Substitutions in a nanobody against a Brevibacillus DUF1934 protein

The target was a DUF1934 domain-containing protein from Brevibacillus: MQEVQLSLSIIQKAEGQTDKTDLQMSGKASLRNSSWFLHYKEEIEGAGEVSNIVRINPDSTQLLRQGSLQMKQIFEKGKGTDSLYSSPYGNMQMHTHTRTYKVTYQSEKPIHVFIAYQLWLSGQYVGEFEWDMKIAWD

The starting binder was this nanobody, numbered sequentially along its chain: QVQLVESGGGLVQAGGSLRLSCAASGSISSINGMGWYRQAPGKQRDFLAVIFRSGSTDYADSVKGRFTISRDNAKNTAYLQMNSLKVEDTAVYYCAALNFRNFFPQYWGQGTQVTVSS

The two are predicted to dock like this:
Amino acid sequence: MQEVQLSLSIIQKAEGQTDKTDLQMSGKASLRNSSWFLHYKEEIEGAGEVSNIVRINPDSTQLLRQGSLQMKQIFEKGKGTDSLYSSPYGNMQMHTHTRTYKVTYQSEKPIHVFIAYQLWLSGQYVGEFEWDMKIAWD
Amino acid sequence: QVQLVESGGGLVQAGGSLRLSCAASGSISSINGMGWYRQAPGKQRDFLAVIFRSGSTDYADSVKGRFTISRDNAKNTAYLQMNSLKVEDTAVYYCAALNFRNFFPQYWGQGTQVTVSS
Repeated sequence: MQEVQLSLSIIQKAEGQTDKTDLQMSGKASLRNSSWFLHYKEEIEGAGEVSNIVRINPDSTQLLRQGSLQMKQIFEKGKGTDSLYSSPYGNMQMHTHTRTYKVTYQSEKPIHVFIAYQLWLSGQYVGEFEWDMKIAWD
Repeated sequence: QVQLVESGGGLVQAGGSLRLSCAASGSISSINGMGWYRQAPGKQRDFLAVIFRSGSTDYADSVKGRFTISRDNAKNTAYLQMNSLKVEDTAVYYCAALNFRNFFPQYWGQGTQVTVSS
């Protein structure tokens, strides 16, 4: 596995308002079966440590989150996907509609993953989101 | 940081109604929703209702039709209207603020006791 520095920006757009969260973390990257995998951990207040595994392909990304919450979210450009969000405080059906999916490569390594999507929880529309990951290779 | 303060709990007879309030302050822009949970003695903290920033709502099956979540955006306050209360609704009721990124309850209020007597 190769060390990487990750910059993640998450933007929510709802009711005419835009909110942004920025995270900086160290992670590890590996190539398996023609997919790049990113591994990083984050500390979530109230939930503790959550492990993240991101499988990056040219036309889709899978986000697996594991810890006190469990979630597998699939982003396929122009498509709707379903997943279950699980936590000790309840489970919710998630529906994700991916509007924009772009991966930028440099020397066959991903350096930027941009995802714009709409989200439903238990059949209820939540909002529009942008998941923007920049990957710095050593 | 987000602070949540619940109010409106108390003792009520079965069949009665209560309205809980949860006032939020602090870094409110980081919240995608507010929810209500409850915990009876010896049990897990159970989801009851959520209202998202979009205005969309969802409910646990056990309270559908009896409980209604709402909010006042100007006051950053969520409400839980509880009707047709039953003895099994006796619990500590918690307000939670959901992180917009994870939809996980990130901030909790102190809890307010609701006791339903027969």

All the structures and binding effects that follow were predicted by computation, and none was measured.

The first mutant, N102T in CDR3, was predicted to be helpful. Asn102 had hydrogen-bonded to the target's Arg65, whereas threonine rested against Arg65 and Leu69 and kept the backbone hydrogen bond to target Tyr85. The binder's Phe104 also gained a backbone bond to Tyr85. Threonine's methyl group may have suited this partly nonpolar spot. This mutant became the parent sequence, the base for further substitutions.

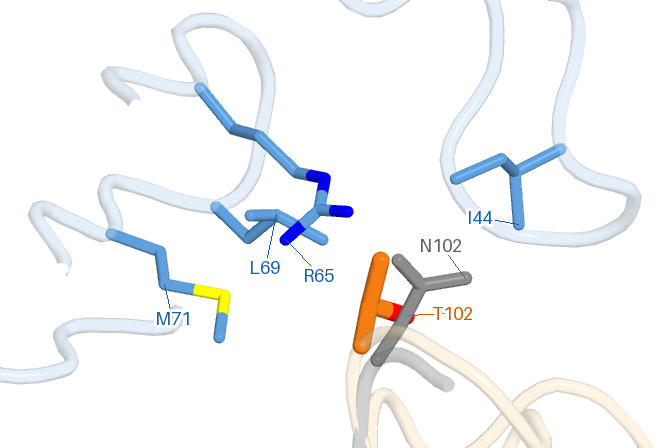
N102T beside target Arg65 and Leu69, with the old side chain gray, the new one orange and target residues blue. Only one of the repeated predictions is pictured each time, with dashes for its possible hydrogen bonds; the text goes by what most predictions agree on, which may be fewer bonds.

The pair N32S/R53V, in CDR1 and CDR2, was predicted to be harmless but no improvement. Asn32 had hydrogen-bonded to target Gln12, while Arg53 had touched Gln12 and formed a salt bridge with target Asp19. Both replacements only grazed the target, so the contacts did not explain the neutral result. The parent sequence stayed as it was.

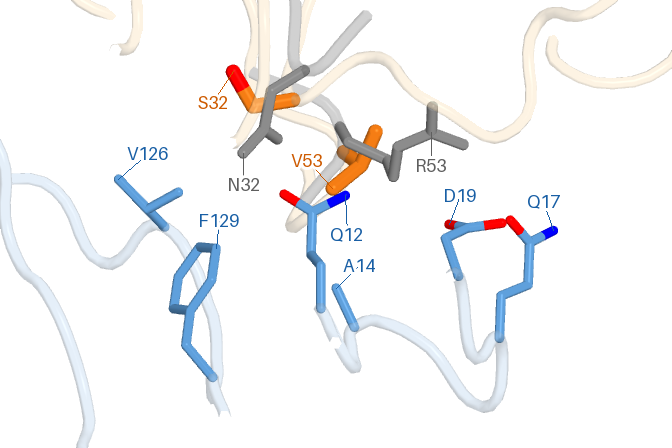
N32S/R53V near target Gln12, Asp19 and Val126.

For F52I, in CDR2, the predicted effect was negative. The phenylalanine ring had covered the target's Leu121 and Val126, but isoleucine reached only Val126. It was probably too small to span this hydrophobic patch, and Phe52 was retained.

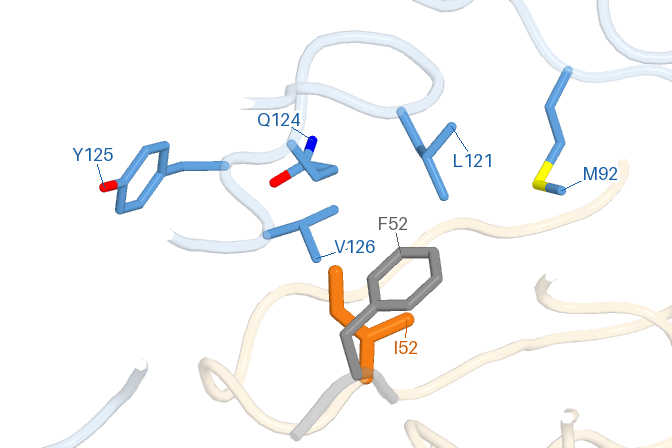
F52I with target Leu121 and Val126.

G55R, also in CDR2, had a positive predicted effect. Glycine, lacking a side chain, had hardly reached Glu15 in a target loop. Arginine lay along that glutamate and formed a salt bridge with it, which apparently outweighed a lost contact between binder Phe103 and target Phe129. G55R joined N102T in the parent sequence.

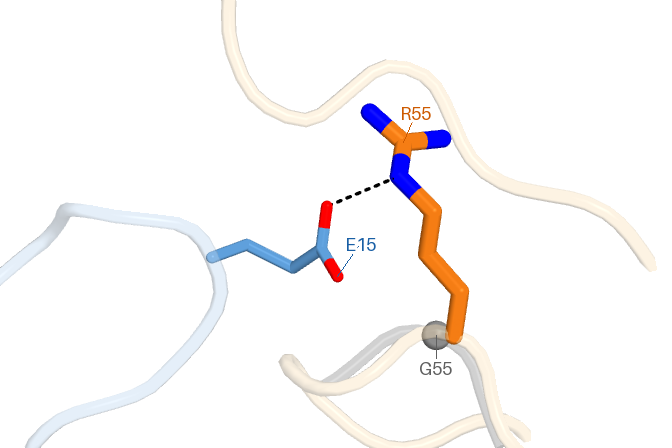
G55R next to target Glu15.

Back in CDR3, F100L was predicted to be harmful and was set aside. Leucine touched the same target strand residues as phenylalanine, namely Ile10, Gln12 and Thr21, so the contacts offered no clear reason. A broad, flat ring may simply have covered that surface better.

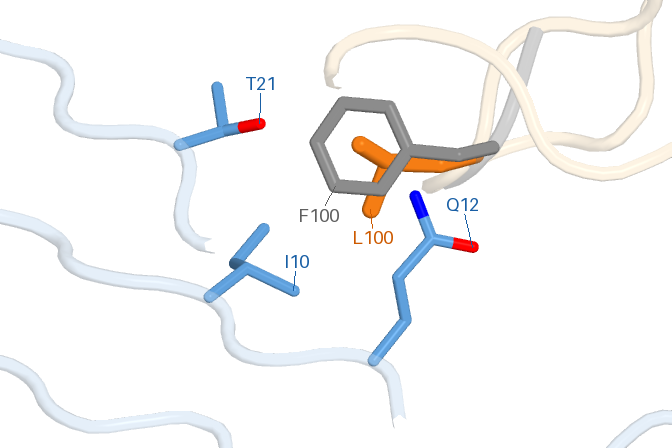
F100L against target Ile10, Gln12 and Thr21.

One residue along, the predicted effect of R101S was negative. Arg101 had leaned on the target's Ile10 and Leu23 and formed a salt bridge with Glu42, although it also sat near the positive charge of target Arg65. Serine kept only the Ile10 contact, and the binder's Ser29 and Ile31 lost their backbone hydrogen bonds to target Gln12. Relief from repulsion seemingly did not repay these losses, and arginine stayed.

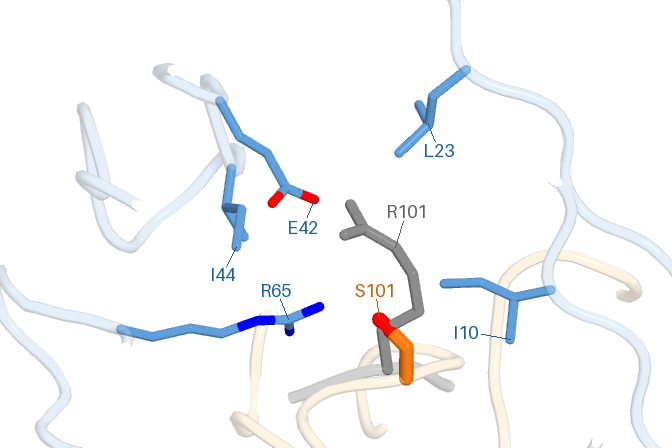
R101S among target Ile10, Leu23, Glu42 and Arg65.

N32S on its own was predicted to be very harmful and was dropped. The shorter serine gave up the hydrogen bond to target Gln12, and binder Phe104 lost its backbone bond to target Tyr85. Yet the same substitution had been tolerated alongside R53V, before G55R was present. Its cost therefore seemed to depend on the surrounding residues, and the missing Gln12 bond could not be the whole explanation.

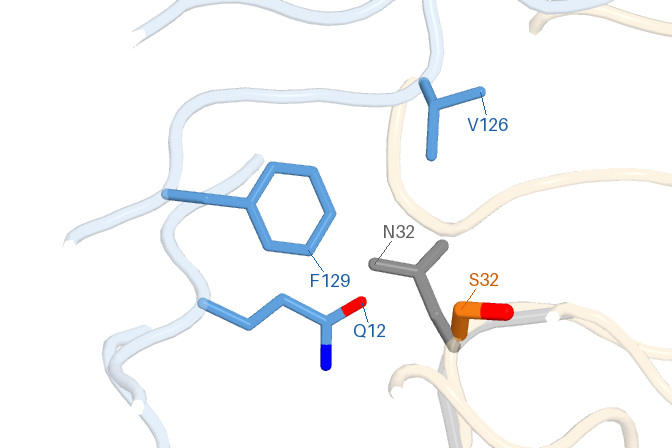
N32S near target Gln12, Val126 and Phe129.

The CDR3 mutant R101T had a negative predicted effect and was not kept. Like serine, threonine touched target Ile10 but lost Leu23 and the Glu42 salt bridge, and the CDR1 backbone bonds to Gln12 again disappeared. Together, the two mutants suggested that this position needed arginine's reach, its charge, or both.

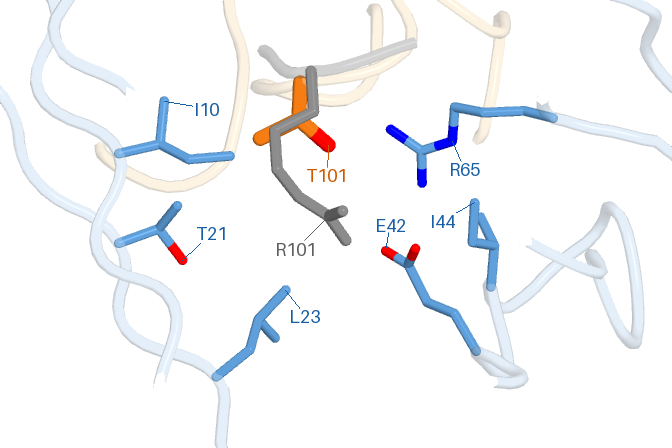
R101T with target Ile10, Leu23, Glu42 and Arg65.

For N32R/R55K, the predicted effect was strongly negative. Arg32 preserved the hydrogen bond to target Gln12 and added a salt bridge to Asp19, but Lys55 failed to keep arginine's salt bridge to target Glu15, despite carrying the same charge. The backbone bonds from binder Ser29 and Ile31 to Gln12 also went. Either substitution could have been responsible, and neither was carried forward.

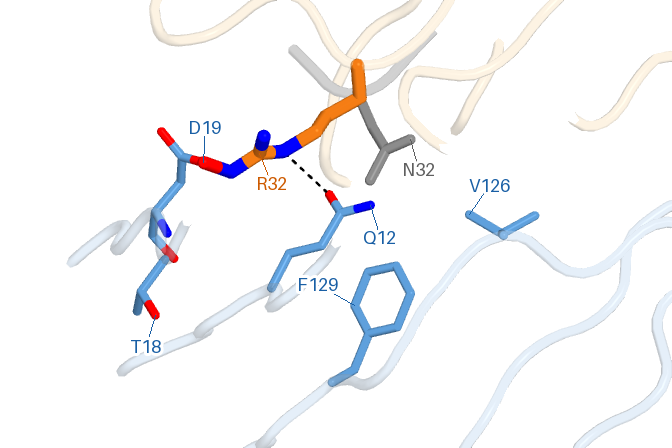
N32R, from the N32R/R55K mutant, near target Gln12 and Asp19.

D58E, in CDR2, was predicted to be harmful, leaving the parent sequence unchanged. Aspartate had only brushed the target's Ser122 and Gln124, and the longer glutamate stayed just as loosely beside them and Leu121. These faint contacts did not account for the result.

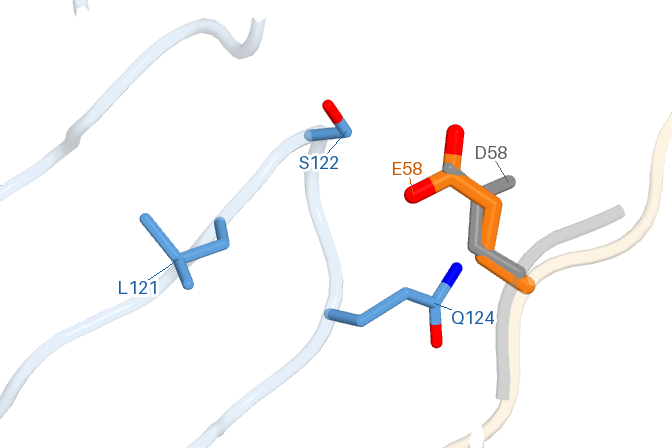
D58E beside target Leu121, Ser122 and Gln124.

The CDR3 pair F100L/F103L was predicted to be very harmful and was discarded. Phe103 had nestled against the target's Leu119, Leu121 and Val126. Of these, leucine retained only Leu121, though it made a backbone bond to target Tyr85. Leu100 traded target Thr21 for Phe129, and the CDR1 backbone bonds to Gln12 were lost. Since F100L alone had cost less, shrinking the side chain at 103 probably added to the damage.

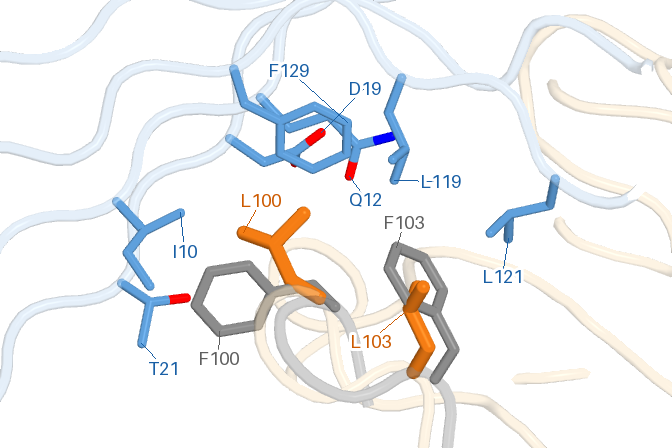
F100L/F103L among target Ile10, Gln12, Leu119, Leu121 and Phe129.

Q106W, further along CDR3, had a strongly negative predicted effect. Glutamine had rested on the target's Glu45, while tryptophan also reached Gly46 and hydrogen-bonded to the Glu45 backbone. Elsewhere, however, the binder's Phe100, Arg101 and Ile31 lost their respective contacts with target Thr21, Leu23 and Gln12. The bulky ring may have made its local gains by shifting the rest of the binder, and Gln106 remained.

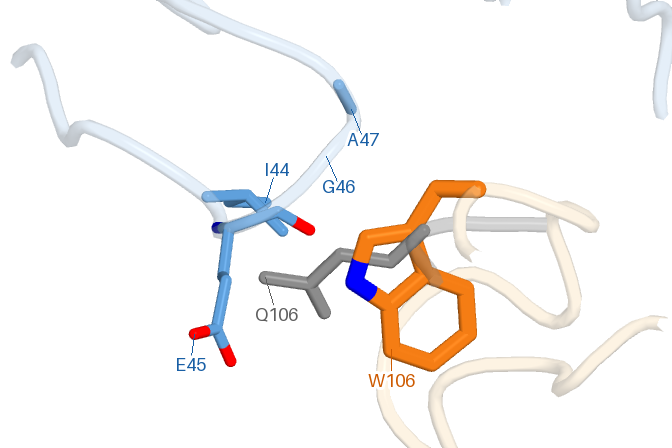
Q106W alongside target Glu45 and Gly46.

F52Y/Y107D, in CDR2 and CDR3, was predicted to be helpful. Tyr52 preserved the ring's contacts with target Leu121 and Val126. Tyr107 had scarcely met target Glu45, and aspartate placed a like charge near it, which would ordinarily be unfavorable. Meanwhile, binder Arg53 gained a hydrogen bond to target Gln12, and binder Gln1 and Phe104 reached target Glu45 and Ser68, respectively. Those adjustments may have helped, but neither substitution could be credited alone. Both entered the parent sequence.

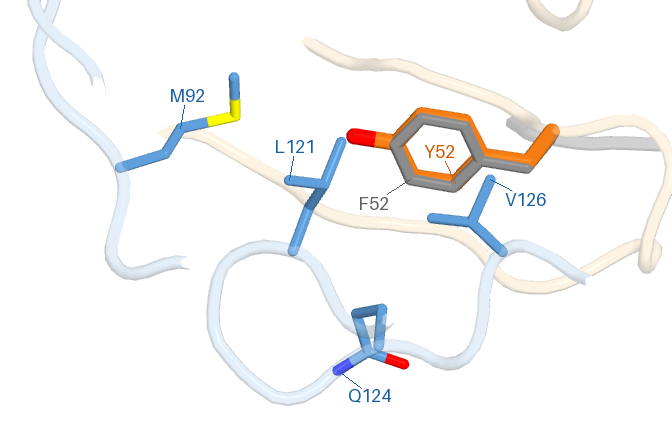
F52Y, from the F52Y/Y107D mutant, with target Leu121 and Val126.

The predicted effect of Y52N was strongly negative, so tyrosine stayed. Asparagine found a hydrogen bond to the backbone of target Tyr125 but abandoned Leu121 and Val126. Taken with F52I, this suggested that covering both hydrophobic residues mattered more than adding a polar bond.

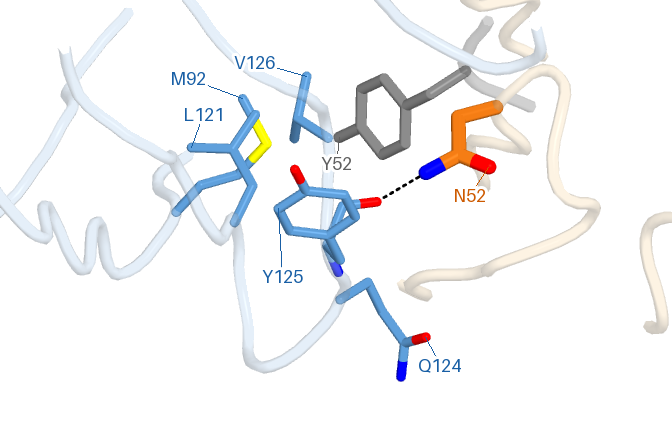
Y52N near target Leu121, Tyr125 and Val126.

In CDR1, I31Y was predicted to be harmful and was not adopted. Ile31 had bonded to target Gln12 through its backbone, whereas tyrosine made no lasting contact. Binder Ser29 also lost its hold on target Gln12 and Asp19. The larger side chain may have altered how the loop sat.

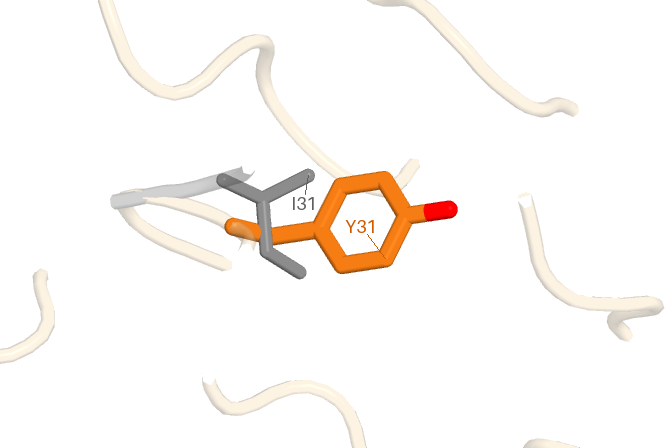
I31Y, with no target residue close enough to be drawn.

The best design overall carried F52Y/G55R/N102T/Y107D. Their combined predicted effect was strongly positive relative to the start, and the interface was modelled with confidence. Its sequence was: QVQLVESGGGLVQAGGSLRLSCAASGSISSINGMGWYRQAPGKQRDFLAVIYRSRSTDYADSVKGRFTISRDNAKNTAYLQMNSLKVEDTAVYYCAALNFRTFFPQDWGQGTQVTVSS

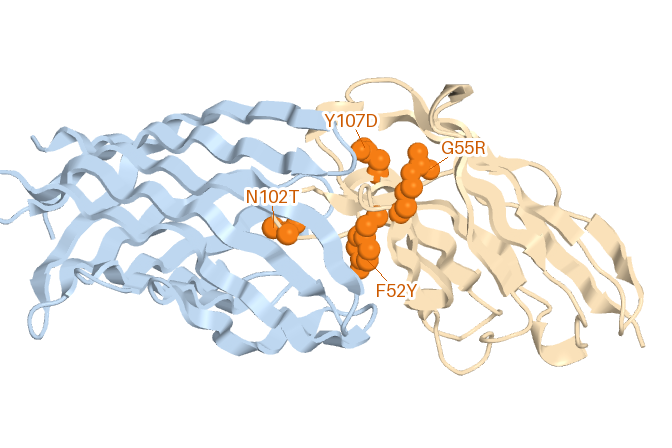
The final complex, with the target pale blue, the binder pale orange and the side chains that differ from the start as orange spheres.

So what did this target want from a binder? The predictions favored aromatic rings on its exposed strands: tyrosine or phenylalanine at binder position 52 over Leu121 and Val126, Phe100 over Ile10, Gln12 and Thr21, and probably Phe103 against Leu119, Leu121 and Val126. They favored arginines at 55 and 101, paired with target Glu15 and Glu42, and a compact threonine at 102 beside target Leu69. In CDR1, they favored keeping Ile31 and Asn32, both bonded to target Gln12. The binder's Tyr37, Phe104, Pro105 and Trp108 surrounded target Tyr89 but were never varied, and Asp107 was never tested alone.

The predictions weighed against replacing the rings at 52 and 100, and probably 103, with smaller side chains, against shortening Arg101 or lengthening Asp58, and against bulky aromatics at 31 or 106. A new hydrogen bond or salt bridge was often not enough when established contacts, especially those between the CDR1 backbone and target Gln12, were lost along the way.